Editing a minibinder against a bacteriocin immunity protein

The target is a bacteriocin immunity protein from Lactobacillales: MYFLKDTKKKEAIREISLLVNYLESRDDKSSGLLDIIDVLKQVYKNLEDAKNPEALLNKLINYIRSVAMQYKIHFPSKEEKLIIDLEVLGQRAGLNGRYMADFSDKSQFYSLLENIPRHN

The starting design is an 89-residue minibinder: QLFGVRYEILVYDEEDAIQVYLLTYRLLTLEQQIEVILDYLRRTGQYEIARDVEEIYNEGPGENLYHETYPAKNGFLTFLYFRKPERNQ

In silico complex, binder last:
């Protein structure tokens, strides 16, 4: 059973959409930023029907933070507040959800049948 | 990277907040994280940012300091968000 109520799940979906809109509006996008946008869109698509939406959000935030460190991606405060809100919603997954492997692996957000976009 | 303790750090100083990404070899307490951040800022001549970080931390880590630590391949990644107090225009 999931912990996230429908109202909080809808809030997370809305905040992901806002974040995507902000990031897509940038003039210059590194391959890391494009990967973040792809993962945000994938989570946007899958969050409503996710078996454990808090764990999916936790994985999303861990991915964003890892890639942002790796590519030196800066989020202005208006974007960062959205990321923090999503992180707080995902923290209800508990400690076990936080120690998953491959935090910077984009493929963890895609099924085996899906194509994974590449930004080389 | 600073002498003695290996870490990586990114600091973004904005009008309403200071954002820090800190990658360390081992898990640090918040107090230890602040010590590393302040040492870095002072050694690199970023004295105003260091003063803001120290002031926000000393007021207590309520709503003005958000932080979270994540496991990483090379250790532990911490994100810190130091909210600056609002000022009258």
């Amino acid at each position: 059973m999931y912990f996230l109520k429908d109202t909080k799940k809808k809030e997370a979906i809305r905040e992901i959409s806002l974040l995507v809109n902000y990031l897509e509006s940038r003039d210059d996008k590194s391959s890391g930023l494009l990967d973040i946008i792809d993962v945000l869109k994938q989570v946007y698509k899958n969050l409503e029907d996710a078996k454990n939406p808090e764990a999916l959000l936790n994985k999303l935030i861990n991915y964003i933070r890892s890639v942002a460190m790796q590519y030196k991606i800066h989020f202005p405060s208006k974007e960062e507040k959205l990321i923090i809100d999503l992180e707080v919603l995902g923290q209800r997954a508990g400690l076990n959800g936080r120690y998953m492997a491959d935090f910077s692996d984009k493929s963890q957000f895609y099924s085996l049948l899906e194509n994974i976009p590449r930004h080389n | 990277q600073l002498f003695g303790v290996r870490y990586e750090i990114l600091v973004y100083d904005e009008e309403d907040a200071i954002q820090v990404y800190l990658l360390t070899y081992r898990l640090l307490t918040l107090e230890q994280q602040i010590e590393v951040i302040l040492d870095y800022l002072r050694r690199t001549g970023q004295y105003e940012i260091a003063r803001d970080v120290e002031e926000i931390y000393n007021e207590g880590p309520g709503e003005n300091l958000y932080h979270e630590t994540y496991p990483a391949k090379n250790g532990f990644l911490t994100f810190l968000y130091f909210r600056k107090p609002e000022r009258n225009q």

The site spans two helical stretches of the target and the loop between them. One stretch presents Arg65 and Met69, the loop runs from Lys72 to Pro76, and the other stretch presents Ser77, Glu80, Lys81, Ile84, Glu87 and Gln91. The binder covers this mixture of charged and nonpolar groups with four strands and a loop.

All structures and changes in binding described here come from computation, not from measurement. Each variant is made from the best design so far, called the parent, and compared with it.

The first variant combines Glu14Asp and Glu68Gln, and predicted binding is improved. In the binder's loop, Glu14 hydrogen-bonds to the target's His74 and Ser77 and rests against His74 and Pro76; the shorter Asp14 keeps only the bond to His74. On strand 3, Glu68 lies close to the target's Glu87, another negative charge. Gln68 stays against Glu87 without that repulsion, although a salt bridge to the target's Arg98 and hydrogen bonds to its Gln91 disappear in this model. Relief of the repulsion may outweigh these losses, but neither edit is tested alone. Both are carried forward.

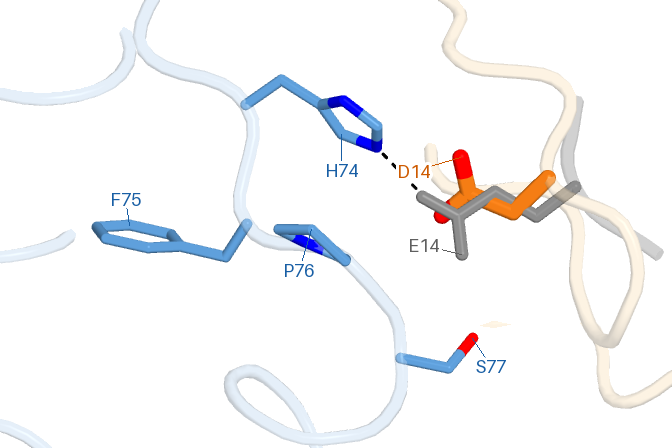
Glu14Asp is shown beside the target's His74, Phe75, Pro76 and Ser77, with the old side chain gray, the new one orange and target residues blue. The close-ups each come from a single predicted structure, whose polar contacts are dashed; only those that persist from model to model count as bonds in the text.

Together, Gln19Tyr and Leu77Thr are predicted to impair binding severely. On strand 2, Gln19 hydrogen-bonds to the backbone of the target's Phe75. Tyrosine exchanges this for contact with the target's His74 and Glu80 and a bond to its Ser77. On strand 4, Leu77 lies against the target's Arg65 and Met69, whereas the shorter threonine makes no lasting contact. Either loss could be responsible, and the parent is retained.

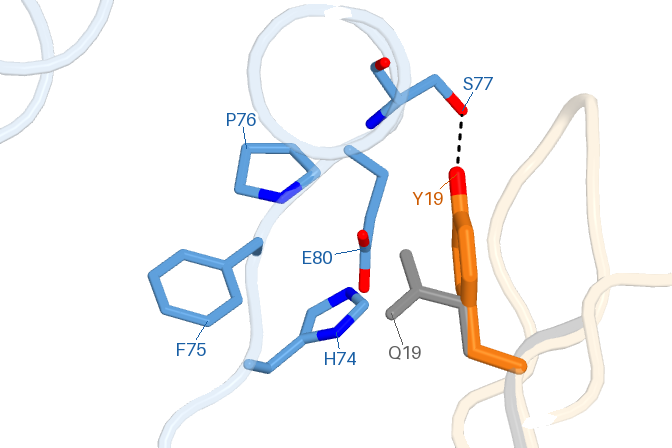
Gln19Tyr is shown with the target's His74, Phe75, Ser77 and Glu80.

With Asp16Ser, predicted binding is reduced. Both side chains only graze the target's Ser77, but the binder's nearby Asp14 loses its hydrogen bond to the target's His74. Asp16 may therefore help to position the loop, and it stays.

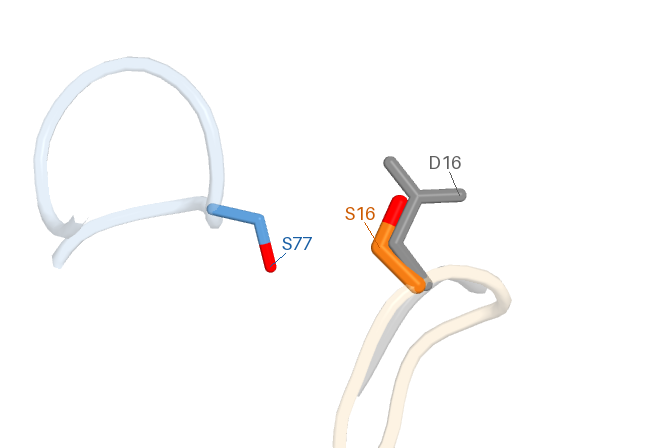
Asp16Ser is shown next to the target's Ser77.

Asn88Arg leaves predicted binding essentially unchanged. Neither residue makes sustained contact with the target from this loop position near the binder's C terminus. The edit is not kept.

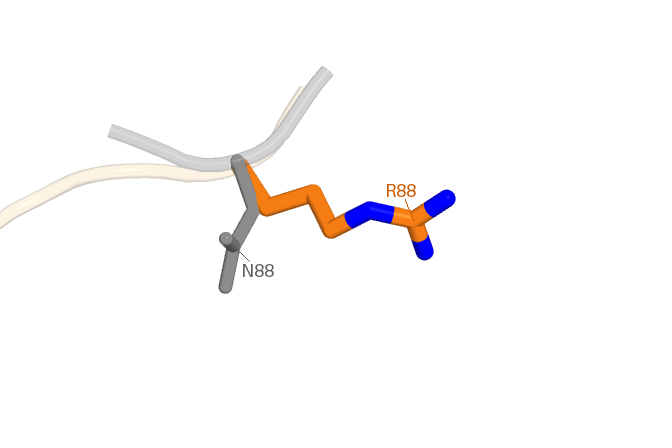
Asn88Arg is shown, with no target residue near enough to draw.

Tyr81Arg is predicted to boost binding. On strand 4, the tyrosine hydrogen-bonds to the target's Ser77 and leans on its Glu80 and Ile84. Arginine preserves the bond, gives up the packing and brings a positive charge near the target's Lys81. These contacts do not explain the gain, though longer-range attraction to the target's Glu80 is conceivable. This variant becomes the parent.

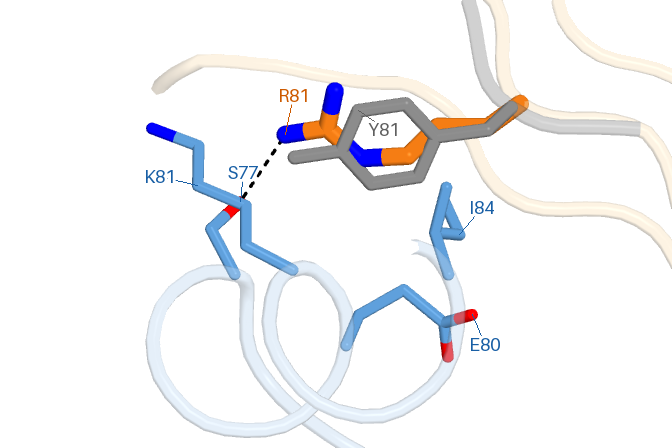
Tyr81Arg is shown among the target's Ser77, Glu80, Lys81 and Ile84.

The Phe79Met variant is expected to be a weaker binder. From strand 4, both side chains touch the target's Arg65 and Glu80. Charged residues have nonpolar stems, and a flat, rigid ring probably covers these better than a flexible methionine does. Phe79 is retained.

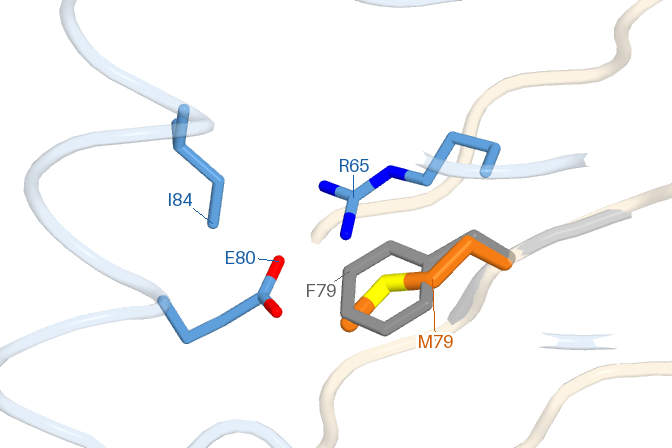
Phe79Met is shown facing the target's Arg65, Glu80 and Ile84.

Pairing Asp14Asn with Phe79Trp is predicted to diminish binding sharply. Asn14 still hydrogen-bonds to the target's His74, and Trp79 reaches the target's Ile84 as well as Arg65 and Glu80. However, the binder's Arg81 loses its bond to the target's Ser77 and no longer lies near Lys81. The larger ring may displace its strand neighbor, or the lost charge at binder position 14 may matter. Neither edit is adopted.

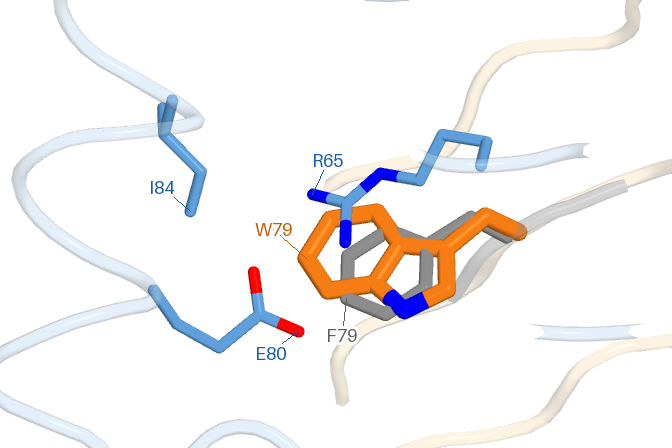
Phe79Trp is shown with the target's Arg65, Glu80 and Ile84.

When Tyr12Met and Tyr70Ile are made together, predicted binding is greatly reduced. On strand 1, Tyr12 hydrogen-bonds to the backbone of the target's Lys72 and lies against its His74. Methionine touches the target's Ile73 and His74 but does not replace the bond. On strand 3, Tyr70 spans the target's Ile61, Asn62, Arg65 and Glu87, hydrogen-bonding to the last, while isoleucine reaches only Asn62. Each edit removes a ring and a hydroxyl, and packing shifts elsewhere, so the cost cannot be apportioned. Both tyrosines stay.

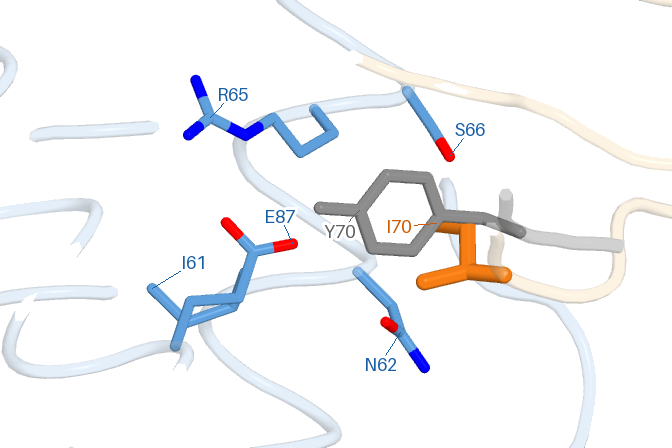
Tyr70Ile is shown with the target's Ile61, Asn62, Arg65 and Glu87.

Leu77Gln is predicted to impair binding. Glutamine remains against the target's Met69 but trades leucine's packing on the target's Arg65 for a hydrogen bond to that residue's backbone. The bond, even with some new packing elsewhere, may not repay the cost of taking an amide out of water. The parent stands.

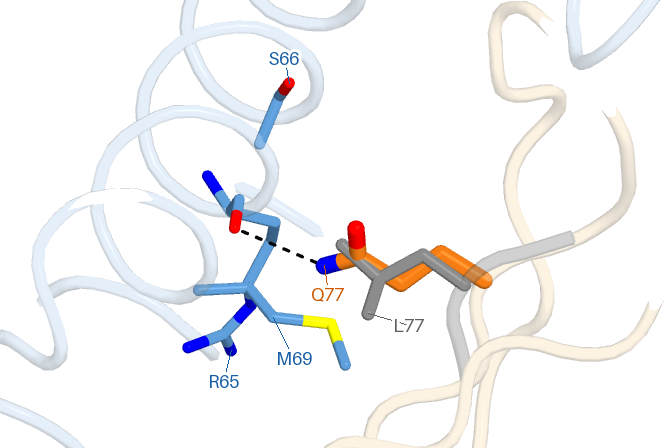
Leu77Gln is shown beside the target's Arg65, Ser66 and Met69.

With Leu77Arg, the design is expected to be a weaker binder. Arginine keeps leucine's partners on the target, Arg65 and Met69, and adds Ser66. Touching more residues is evidently not enough, perhaps because a charged group suits this patch less well than a hydrocarbon does. The edit is dropped.

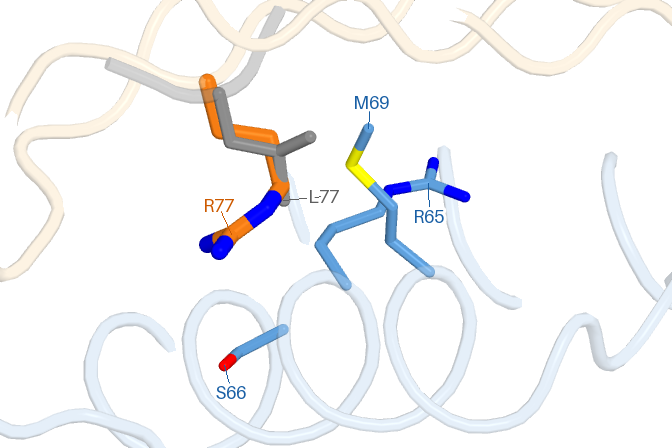
Leu77Arg is shown against the target's Arg65, Ser66 and Met69.

Glu54Arg is predicted to improve binding. The position lies on the binder's second helix, where neither side chain has a stable contact with the target, so the contacts offer no explanation. Reversing the charge might alter the binder's overall electrostatics or its own fold. Arg54 joins Asp14, Gln68 and Arg81 in the parent.

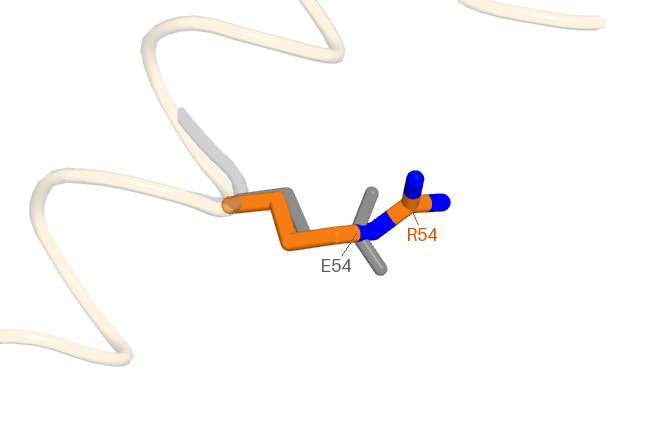
Glu54Arg is shown, with no target residue within drawing range.

For Leu77Tyr, predicted binding is much reduced. The ring meets the target's Ser66 and Met69 but loses leucine's contact with Arg65. Although new contacts form elsewhere, the binder's Tyr70 loses a hydrogen bond to the target's Arg65, and the binder's Pro71 leaves the target's Met100. This suggests that the bulkier residue changes how the sheet sits on the site. Leu77 is kept.

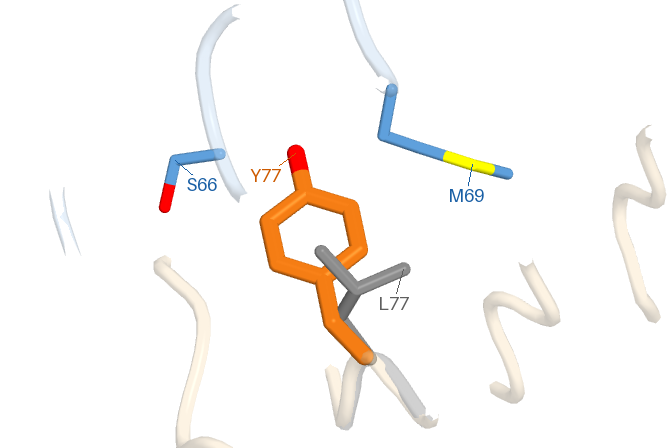
Leu77Tyr is shown near the target's Ser66 and Met69, with the old binder superimposed on the new pose.

Tyr21Glu is predicted to diminish binding. From strand 2, tyrosine covers the target's Arg65, Ala68 and Met69 and hydrogen-bonds to Arg65. Glutamate might seem a natural partner for that arginine, yet in the model it only touches Met69 and bonds to its backbone. The lost aromatic coverage is a likely cause, and the parent is unchanged.

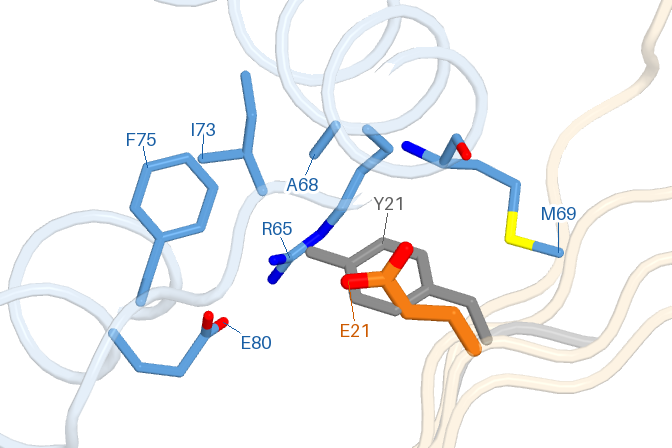
Tyr21Glu is shown with target residues including Arg65, Ala68 and Met69.

The variant carrying Tyr66Leu is expected to be a weaker binder. On strand 3, leucine preserves contact with the target's Ile84 but has no hydroxyl to bond to its Glu87. The binder's Tyr70 also loses its bond to the target's Arg65, and the binder's Pro71 parts from the target's Met100. Nonpolar contact alone seems insufficient here, so Tyr66 remains.

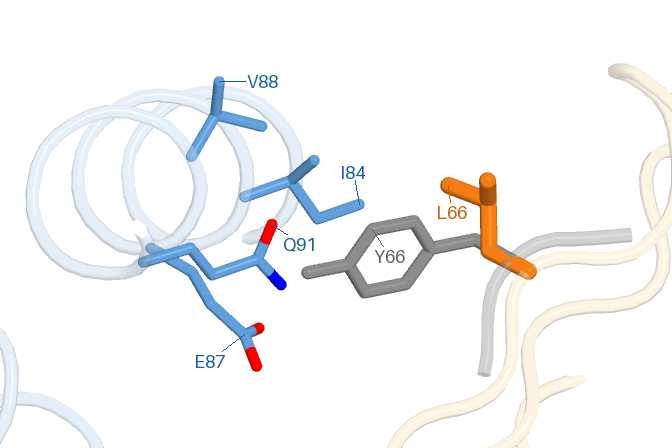
Tyr66Leu is shown beside the target's Ile84, Glu87, Val88 and Gln91.

Combining Tyr12Ile and Arg81Ile is predicted to impair binding greatly. Ile12 still touches the target's His74 but cannot bond to the backbone of its Lys72. Ile81 gives up the bond to the target's Ser77 and only brushes its Glu80 and Ile84. The binder's Tyr21 also loses its bond to the target's Arg65. Lost polar anchoring plausibly explains the result, though neither edit is isolated. Both are discarded.

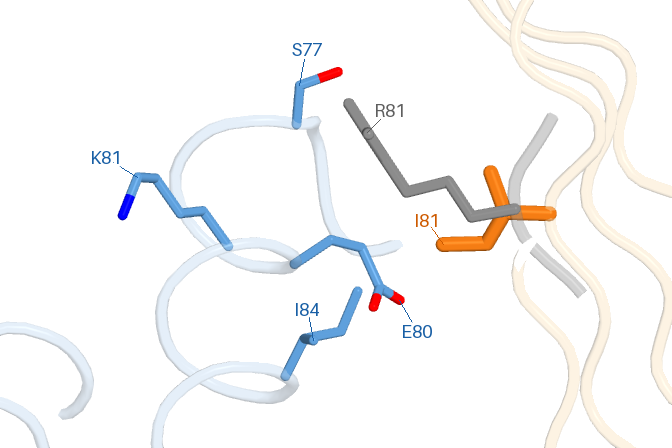
Arg81Ile is shown among the target's Ser77, Glu80, Lys81 and Ile84.

With Glu8Ile and Tyr12Val, both on strand 1, predicted binding is sharply reduced. Ile8 settles against the target's Met69, which Glu8 scarcely reaches, but the binder's Leu10 loses that same contact. Val12 keeps contact with the target's His74 without bonding to its Lys72, and the binder's Gln19 and Tyr70 lose their bonds to the target's Phe75 and Arg65. The pair appears to loosen the hold on the target's loop, and it is not carried forward.

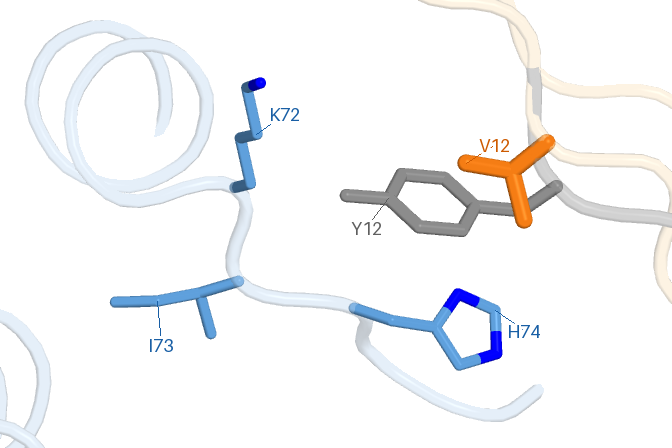
Tyr12Val is shown alongside the target's Lys72, Ile73 and His74.

A variant with Asp14Gly and Phe79Leu is expected to be a far weaker binder. In the parent, Asp14 bonds to the target's His74, and Phe79 lies on the target's Arg65 and Glu80. The variant cannot be placed reliably on the target, so its contacts are unknown. A more flexible loop and the missing ring could both contribute. The parent is retained.

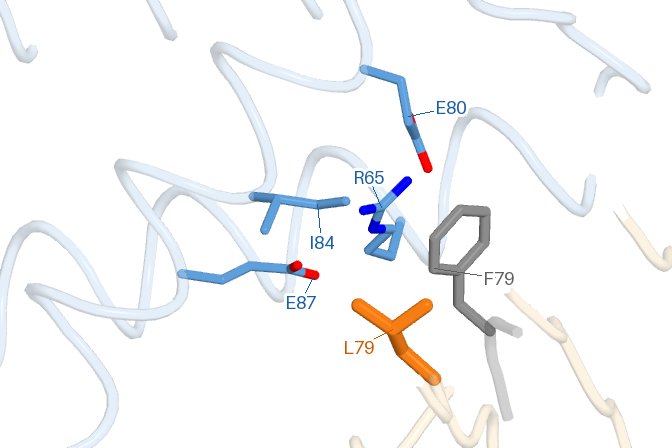
Phe79Leu is shown with the target's Arg65, Glu80, Ile84 and Glu87.

Phe79Asn is predicted to diminish binding severely. The small amide still touches the target's Arg65 but no longer reaches its Glu80. The binder's Asp16 and Tyr66 gain contacts, while its Gln19 and Tyr70 lose hydrogen bonds and its Pro71 loses some packing. As with methionine, the result suggests that the phenyl ring supplies a shape and nonpolar surface that are hard to replace. Phe79 stays.

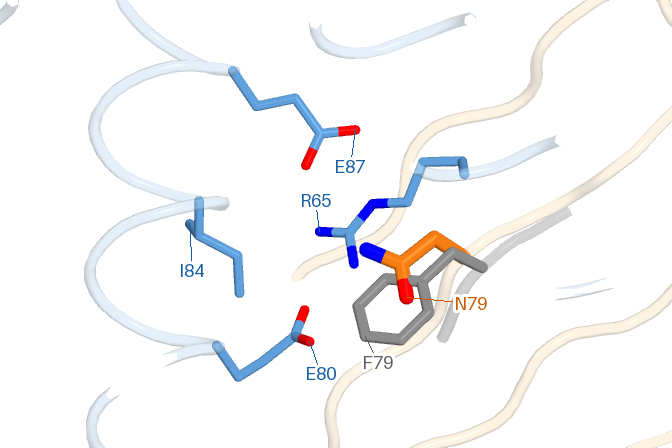
Phe79Asn is shown facing the target's Arg65, Glu80, Ile84 and Glu87.

The best design overall carries Glu14Asp, Glu54Arg, Glu68Gln and Tyr81Arg. Its interface is modelled with confidence, and it is expected to be a much stronger binder than the starting design.

Its sequence is: QLFGVRYEILVYDDEDAIQVYLLTYRLLTLEQQIEVILDYLRRTGQYEIARDVREIYNEGPGENLYHQTYPAKNGFLTFLRFRKPERNQ

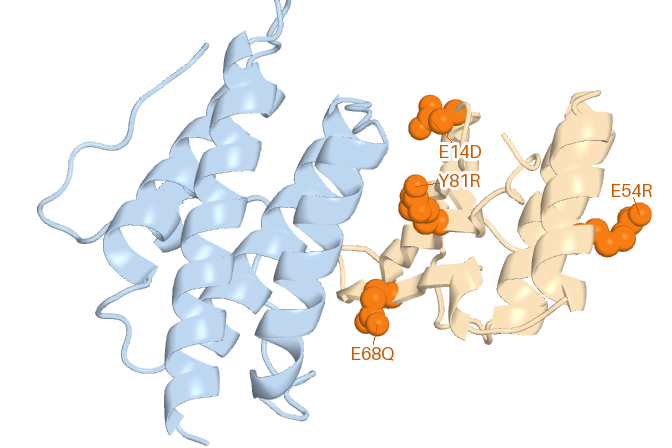
The final complex is shown with the target pale blue, the binder pale orange and the side chains that differ from the start as orange spheres.

The predictions favor a binder that surrounds the target's Arg65 and Met69 with aromatic and aliphatic side chains. Single edits support tyrosine at binder position 21, leucine at 77 and phenylalanine at 79, along with tyrosine at 66, which bridges the target's Ile84 and Glu87. The binder's Tyr70 also appears central, and its Tyr12 and Gln19 hold the backbone of the target's loop, although the evidence for these comes only from paired edits.

Around this core, the predictions favor arginine at binder position 81, bonded to the target's Ser77, and the combination of a short Asp14 by the target's His74 with a neutral Gln68 by its Glu87. They also favor keeping the binder's Asp16 and placing arginine at position 54, away from the interface. They argue against polar, charged or bulky replacements for Leu77, against flexible or small polar replacements for Phe79, and against trading the interface tyrosines for side chains that cannot provide both a ring and a hydrogen bond.